The target is a DUF669 domain-containing protein from the bacterial candidate phyla, and the sequence used here may be just one domain of it. The binding site is a patch of strands and loops beside a helix, where exposed hydrophobic side chains mix with several lysines.

Target: MPIIVKVTEAEIQEPIPEGLYKATVIAVEESTGNFGDYLKFRFEIIDGEQKGVSRTLVASKKIKVSSTGKTSKLYGIIKALTKVEPVMDDDFDVESLKGKACQILVKNGPTKDGITYQNITDVMPL

The starting binder is a 116-residue nanobody: QVQLVESGGGLVQPGGRLRLSCAASGFTLYYYLVQWYRQSPGTERELVAAISILLDDDDYGDSVKGRFTISRDNAKTTVYLEMNSLKPEDTATYYCSAKDKKKDYWGRGTQVTVSS

Computed backbone of the complex, before any changes:
């Protein structure tokens, strides 16, 4: 049975300083929202003063490169975590990404309804 | 006061192009599914294109795929619909919506007429 989680529910967490953090993928969940199916990645910071803090990154399930050469979020996440170029439109096993290490760039995002969220804006290899 | 405002419609010849804008006033489009719909008199409203800035993804209705492109500005307060190779059957009132789980904002529409 697929797990259905609505996209619009945001969790408010105490902010941490913007910047790069070493992290591992601790969960990958499928969810369904108004735009169809998407993936929800949970990263946990593994060292420094913010060790144990987690942040979520959402991405569409598409592994693709646009006509202008821009890669999809999922393409970039897989590349950073595996250090291998993913195959477009591949049936990639995203569960295999759990436990892999990376760097995440945490930045303050746009305000919605008076709330400022922190977003992961980049995922890079160690 | 929050609102969506469409602009950029007009009269154009077959084969022409137009760029529609959907401007959010008082809020960001970053967290919303933004959709373009169109409706001609006597027809049902048709989904034309959709974009999720957060998910970094877009999609198109079959009748416009390859001809229309949806995009957004850097401030994430405006979404565009670039319409190329326009046909008479593209004639309609075009509406922009922005929705999440709780909210469903709509603009008042902008008219596009494709006629020689």
């Amino acid at each position: 049975m697929p797990i259905i989680v609505k996209v619009t529910e945001a969790e408010i967490q105490e902010p941490i300083p913007e910047g790069l953090y070493k992290a591992t993928v601790i969960a990958v969940e499928e969810s369904t929202g108004n735009f169809g199916d998407y993936l929800k990645f949970r990263f946990e910071i593994i060292d420094g003063e913010q060790k144990g803090v987690s942040r979520t990154l959402v991405a569409s399930k598409k592994i693709k490169v646009s006509s202008t050469g821009k890669t999809s979020k999922l393409y970039g996440i897989i590349k950073a975590l595996t250090k291998v170029e993913p195959v477009m439109d591949d049936d990639f096993d995203v569960e295999s990404l759990k436990g892999k290490a990376c760097q995440i760039l945490v930045k303050n995002g746009p305000t919605k309804d008076g709330i400022t969220y922190q977003n992961i804006t980049d995922v890079m290899p160690l | 006061q929050v609102q969506l405002v469409e602009s950029g419609g007009g009269l154009v010849q077959p084969g022409g192009r137009l760029r529609l804008s959907c401007a959010a006033s008082g809020f960001t489009l970053y967290y919303y599914l933004v959709q373009w719909y169109r409706q001609s008199p006597g027809t049902e409203r048709e989904l034309v294109a959709a974009i999720s800035i957060l998910l970094d993804d877009d999609d198109y209705g079959d009748s416009v795929k390859g001809r229309f492109t949806i995009s957004r500005d850097n401030a994430k307060t405006t979404v565009y619909l670039e319409m190329n190779s326009l046909k008479p059957e593209d004639t309609a009132t075009y509406y922009c919506s922005a929705k999440d789980k709780k909210k469903d904002y709509w603009g008042r529409g902008t008219q596009v007429t494709v006629s020689s």

None of these binders has been made or tested, and all structures and binding effects are computed. Residues are numbered sequentially along each chain, not by an antibody scheme. Each round changes the binder and compares it with the parent, the best design so far.

What happens to binding when the binder carries T28N+Y31L+L54I? In CDR1, Thr28 rests on the target's Pro110, while Tyr31 hydrogen-bonds to that proline's backbone and packs against Pro110, Lys112 and Tyr117. In CDR2, Leu54 touches the target's Val58 and makes a backbone hydrogen bond to Lys73.

Predicted binding deteriorates, and the parent stays. The variant has no reliable pose, so its contacts cannot be read. Leucine lacks both the ring and the hydroxyl of Tyr31, which is one plausible cost.

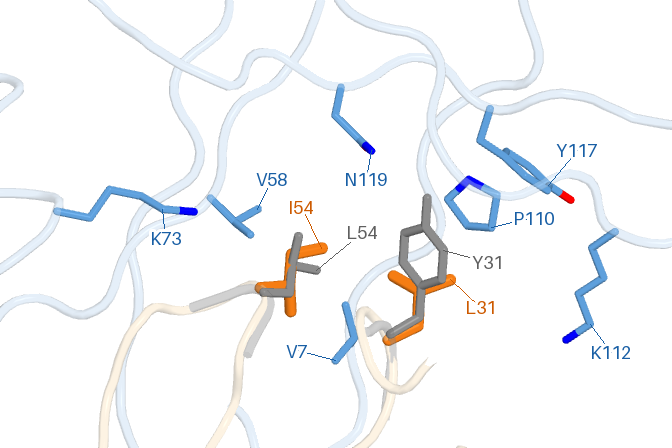
Y31L and L54I near the target's Val58, Lys73, Pro110 and Tyr117, with old side chains in gray, new ones in orange and target residues in blue. These views use one predicted model apiece and draw its polar contacts as dashes; the text counts only contacts that most of the models share.

Is Y31Q+L54Y+D100Y an improvement over the parent? It replaces the same Tyr31 and Leu54, along with Asp100 in CDR3, which forms a salt bridge with the target's Lys112.

No, it is predicted to be a large step backward, with no dependable placement on the target. Giving up an aromatic contact and a charge pair together may be too much.

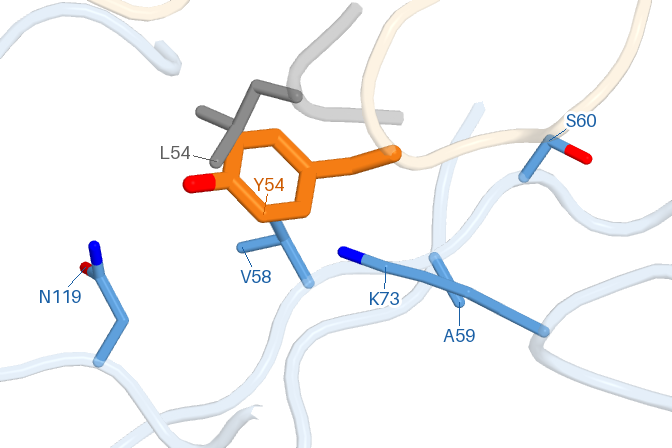
L54Y overlaid on the parent's pose, near the target's Val58, Ala59, Ser60 and Lys73.

Does the L33E+K101E variant hold onto the target as well as before? The binder's Leu33 lies against the target's Asn34 and Phe35, and its Lys101 against Thr8.

Yes, it is predicted to hold better, and it becomes the parent. Glu33 keeps both contacts and adds a hydrogen bond to Asn34, while Glu101 lies against the target's Lys6. The binder's Asp59 also takes over from Asp57 in packing on Phe35. The new bond and a more negative charge facing the target's lysines could both help.

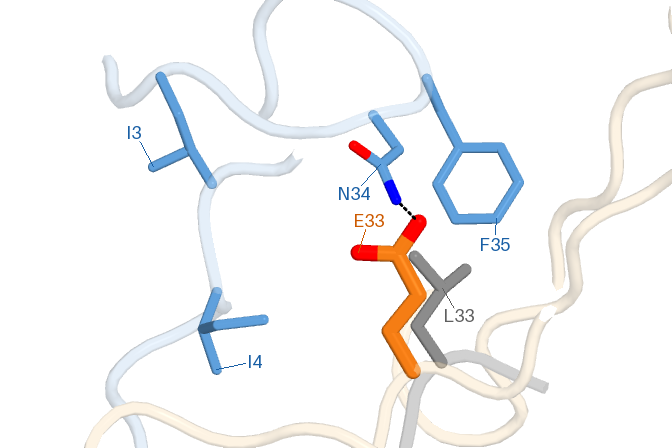
L33E beside the target's Asn34 and Phe35.

What does T28L+Y31R+E101R do to binding? The binder's Thr28 and Tyr31 both meet the target's Pro110, and Glu101 touches its Lys6.

Modelled binding deteriorates sharply, and no convincing pose emerges. The tyrosine ring is gone, and two arginines may be unwelcome near the target's lysines.

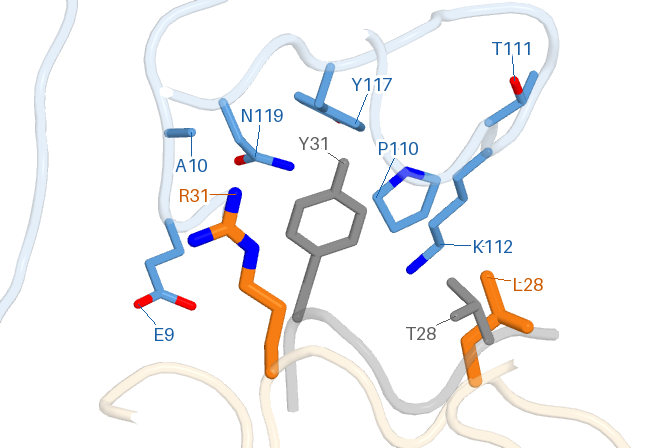
Y31R and T28L near the target's Pro110, Lys112 and Tyr117.

Does Y30R+I51V improve on the parent? The binder's Tyr30 packs against the target's Pro110, and Ile51 only grazes Phe35.

No, the prediction is far worse, and the pose is uncertain. Exchanging a ring for a positive charge looks more disruptive than trimming Ile51, but the two are not tested separately.

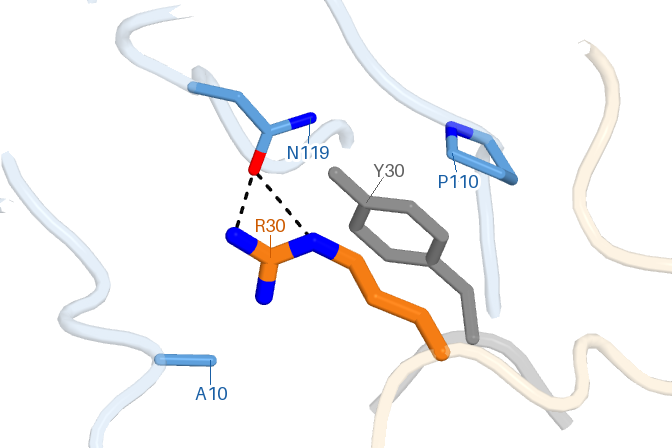
Y30R near the target's Ala10, Pro110 and Asn119.

Does Y31R+D100E keep the parent's hold? The binder's Tyr31 contacts the target's Pro110, Lys112 and Tyr117, and Asp100 pairs with Lys112.

No, it is expected to hold far less well, and it finds no reliable pose. Glutamate preserves the charge at position 100, so suspicion falls on losing Tyr31, though the longer acid may also fit poorly.

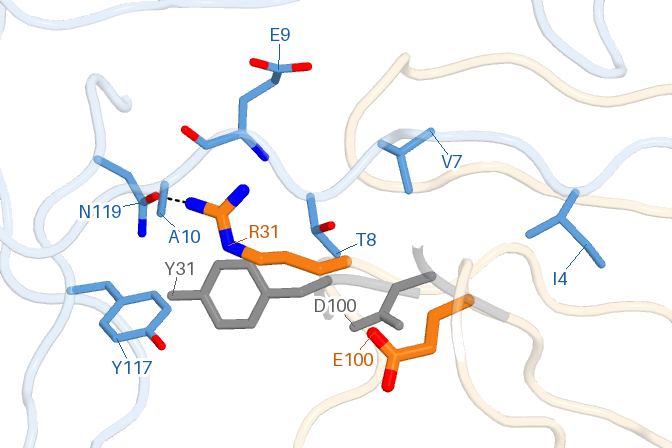
Y31R and D100E with the target's Val7, Thr8, Tyr117 and Asn119.

How does binding respond to S52Y+D58G? The binder's Ser52 sits against the target's Phe35, and the backbone of Asp58 hydrogen-bonds to Lys62.

Predicted binding falls steeply, with no trustworthy pose. A tyrosine may not fit where serine meets Phe35, and glycine could loosen CDR2.

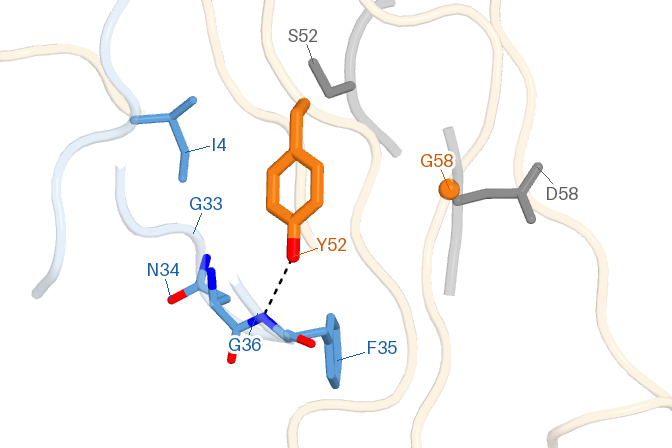
S52Y and D58G near the target's Asn34, Phe35 and Gly36.

Is E33D+L54E+E101K better than the parent? The binder's Glu33 bonds to the target's Asn34 and packs on Asn34 and Phe35. Leu54 now touches Val7 and keeps its backbone bond to Lys73, while Glu101 touches Lys6.

No, it is predicted to be on par, so the parent stays. Asp33 reproduces the glutamate's contacts, and Glu54 packs on Val58 with the backbone bond intact. Lys101 finds no steady partner. The binder's Asp57 regains Phe35 but loses a hydrogen bond to the target's Ser60. Either acid seems workable at position 33, although gains and losses may be cancelling.

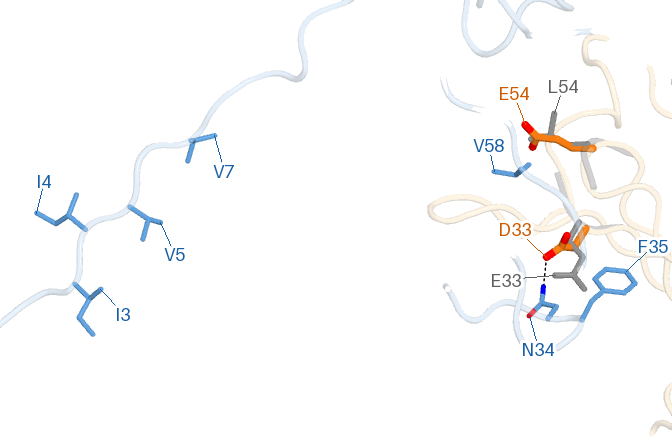
E33D and L54E with the target's Val7, Asn34, Phe35 and Val58.

Does the T28S+Y30F+K103H variant hold on as well as the parent? The binder's Thr28 and Tyr30 rest on the target's Pro110, and Lys103 forms a salt bridge with Asp113.

Yes, and even better by prediction, making it the new parent. Ser28 and Phe30 still meet Pro110, whereas His103 only brushes Asp113. The binder's Tyr31 gains a hydrogen bond to the target's Asn119, and Asp57 loses its bond to Ser60. Slightly smaller neighbors may let Tyr31 settle better, and the Lys103 salt bridge appears dispensable.

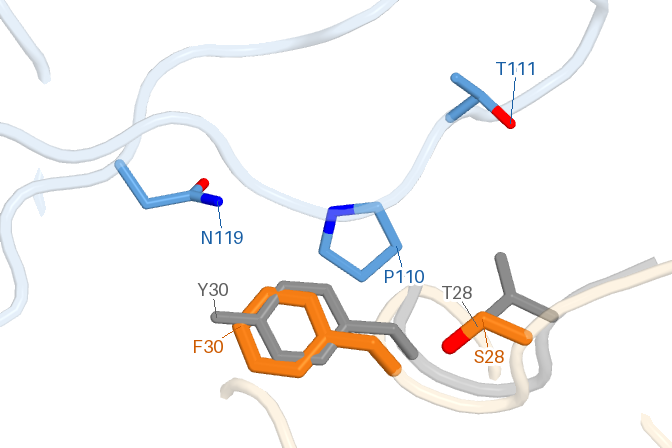
Y30F and T28S beside the target's Pro110, Thr111 and Asn119.

What becomes of binding with Y32P+S52G? The binder's Tyr32 packs on the target's Lys112, and Ser52 on Phe35.

Computed binding deteriorates badly, leaving no credible pose. Proline restricts the backbone and glycine frees it, so either could disturb the shape of its loop.

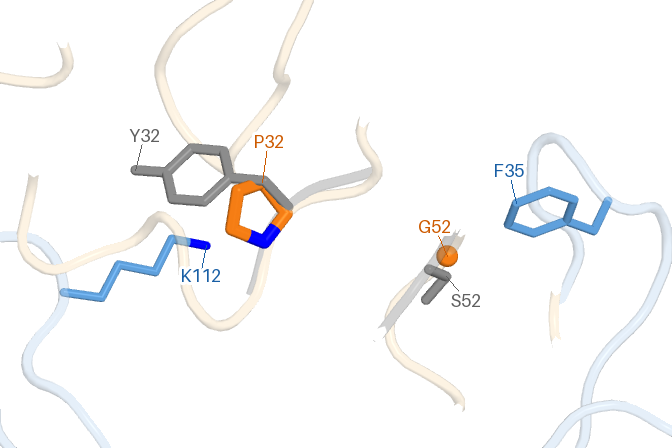
S52G and Y32P overlaid on the parent's pose, near the target's Phe35 and Lys112.

Is L55T+D56E+H103Y an advance on the parent? The binder's Leu55 packs against the target's Tyr38, Val58 and Ala59, Asp56 lies against Lys73, and His103 skims Asp113.

No, it is predicted to be a big step back. The new residues keep the same partners, but the binder's Tyr31 loses its bond to the target's Asn119, Leu54 leaves Val58, and Asp57 stops packing on Lys62. Threonine, smaller and more polar, may fill the hydrophobic patch less well than leucine.

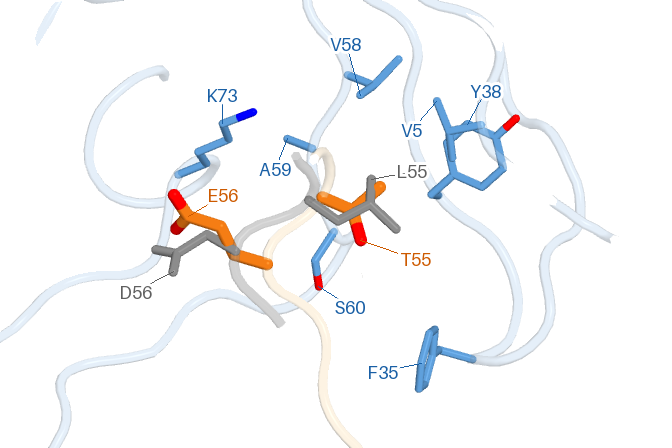
L55T and D56E among the target's Tyr38, Val58, Ala59 and Lys73.

Does L54E+D59L hold the target as well as before? The binder's Leu54 touches the target's Val58 and bonds through its backbone to Lys73, while Asp59 makes only glancing contact with Phe35.

Yes, the predicted hold improves, and this variant becomes the parent. Glu54 keeps both interactions, and Leu59 packs on Phe35. CDR2 gains hydrogen bonds from Leu55 to the target's Ser60, backbone to backbone, from Asp56 to the Lys73 backbone, and from Asp57 to Ser60. The binder's Phe30 leaves Pro110, and Asp58 loses its bond to Lys62. Leucine plausibly suits the Phe35 ring better than an acid, though Glu54 may share the credit.

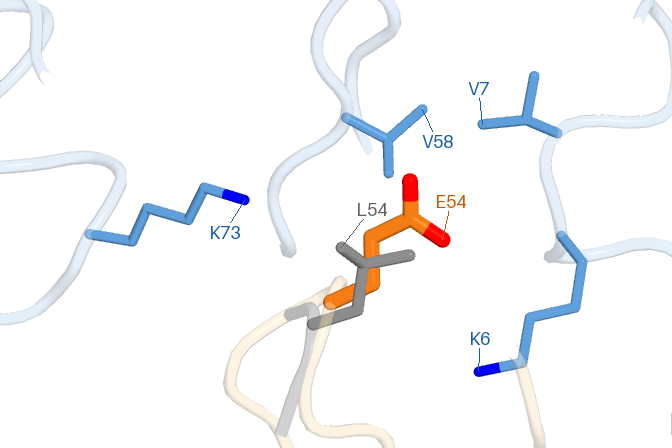
L54E near the target's Lys6, Val7, Val58 and Lys73.

What happens when the binder carries S28T+Y32Q+I51M? Its Ser28 rests on the target's Pro110, Tyr32 now just brushes Lys6 and Lys112, and Ile51 grazes Phe35.

Predicted binding deteriorates. Thr28 and Met51 keep similar contacts, and Phe30 returns to Pro110, but Gln32 touches nothing steadily. In CDR3, Asp100 stops packing on the target's Lys112 and His103 loses a hydrogen bond to Asp113. Tyr32 may help position that loop despite its slight direct contact.

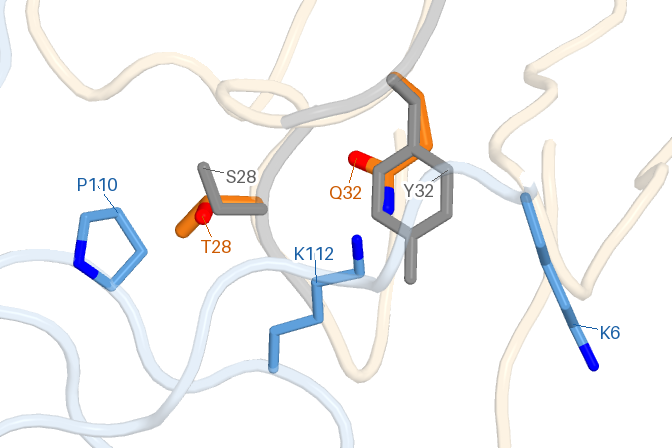
S28T and Y32Q near the target's Lys6, Pro110 and Lys112.

Is D57M+D100W an improvement over the parent? The binder's Asp57 packs on the target's Phe35, Ser60 and Lys62, with a hydrogen bond to Ser60 and a salt bridge to Lys62. Asp100 packs against and pairs with Lys112.

No, it is modelled as much worse, and the pose shifts. Met57 only packs on Phe35 and Ser60, while Trp100 lies on Pro110 and Tyr117. The binder's Tyr31 and His103 pick up contacts, but Ser28 leaves Pro110, and Tyr31 loses Lys112 and its bond to Pro110. Hydrophobic bulk seems a poor substitute for the two salt bridges.

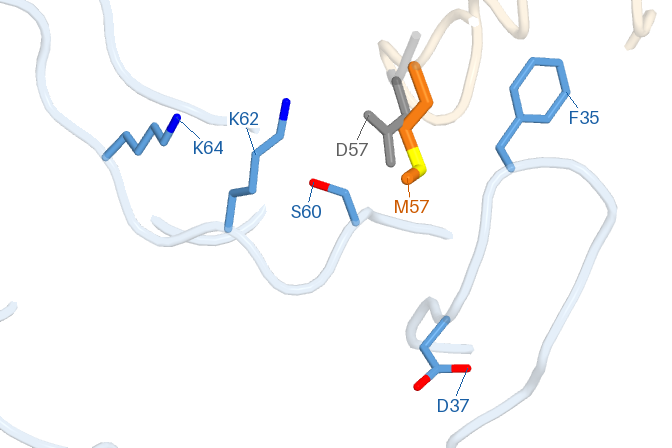
D57M near the target's Phe35, Ser60, Lys62 and Lys64.

Does S52I+D57H hold on as well as the parent? The binder's Ser52 and Asp57 both touch the target's Phe35, and Asp57 also bonds with Ser60 and Lys62.

No, its computed hold is far weaker. Ile52 still meets Phe35, but His57 merely packs on Ser60 and Lys62. The binder's Asp56 loses its bond to the target's Lys73, Asp100 its packing on Lys112, and Glu101 a salt bridge to that lysine, though Phe30 regains Pro110. Losing the acid and crowding position 52 may both unsettle the interface.

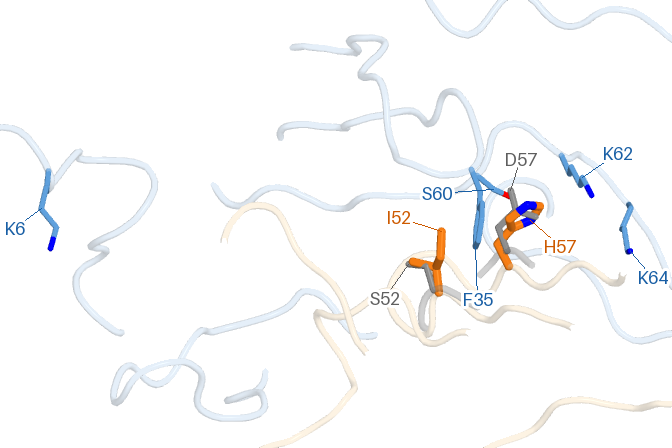
D57H and S52I near the target's Phe35, Ser60 and Lys62.

How does binding fare with E33F+K99M? The binder's Glu33 bonds to the target's Asn34 and packs on Asn34 and Phe35, while Lys99 is only just in contact with Ile3.

Predicted binding drops greatly, and no pose is reliable. Phenylalanine cannot make the side-chain bond to Asn34 and may be too bulky, though Met99 could also contribute.

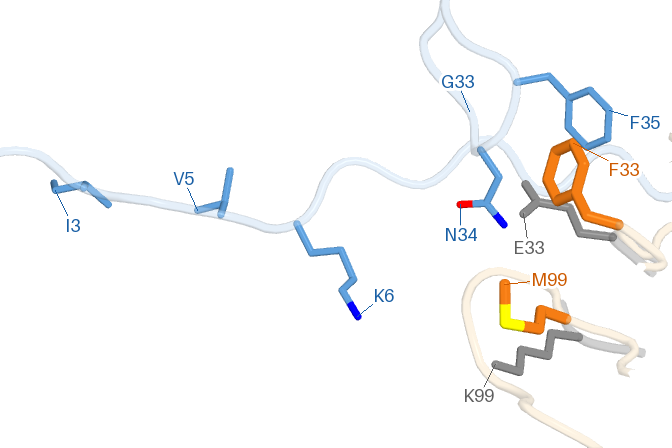
E33F and K99M near the target's Ile3, Asn34 and Phe35.

Is S28D+L59I a gain over the parent? The binder's Ser28 packs on the target's Pro110, and Leu59 on Phe35.

No, it is predicted to be a step backward. Both new residues keep those partners, and the binder's Leu55 even gains Phe35, so the contacts do not explain the decline.

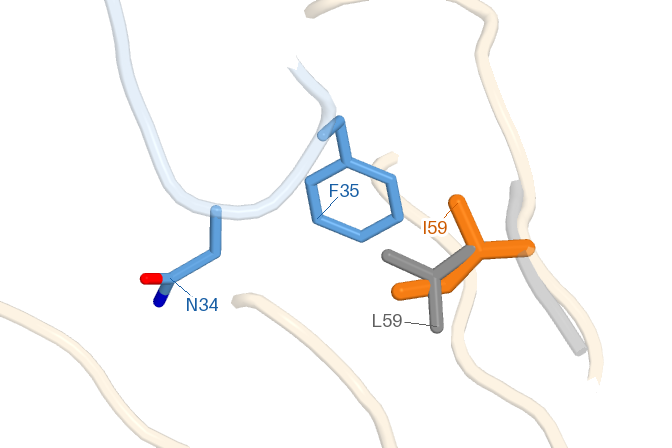
L59I beside the target's Asn34 and Phe35.

The best design overall comes from round 12 and carries T28S+Y30F+L33E+L54E+D59L+K101E+K103H. It is predicted to bind far better than the start, with moderate confidence in its modelled interface.

Its sequence: QVQLVESGGGLVQPGGRLRLSCAASGFSLFYYEVQWYRQSPGTERELVAAISIELDDDLYGDSVKGRFTISRDNAKTTVYLEMNSLKPEDTATYYCSAKDEKHDYWGRGTQVTVSS

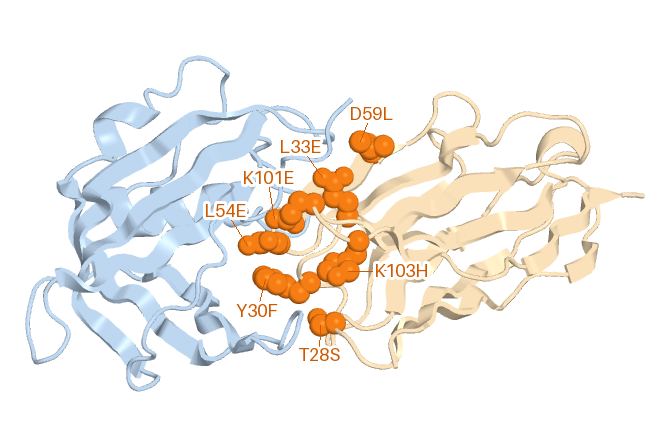
The whole final complex, with the target in pale blue, the binder in pale orange and side chains that differ from the start as orange spheres.

What, then, does this target want from a binder? The predictions favor a tyrosine at binder position 31, packed against the target's Pro110, Lys112 and Tyr117 and hydrogen-bonded to the Pro110 backbone and Asn119. Around the target's Phe35, they favor small residues at binder positions 50 and 52, leucine at 59, and an acid at 33 that bonds to Asn34. Leucine at 55 covers the target's Tyr38, Val58 and Ala59.

They also favor acids facing the target's lysines: the binder's Asp57 at Lys62, Asp100 and Glu101 at Lys112, and Glu54 and Asp56 beside Lys73. At the edges, the binder's Ser28 meets Pro110 and His103 bonds to Asp113.

The predictions argue against replacing the binder's Tyr31, Tyr32, Ser52, Asp57 or Asp100, adding arginine to CDR1, or putting a bulky ring at position 33. Every round combines several changes, so each single-position preference remains an inference.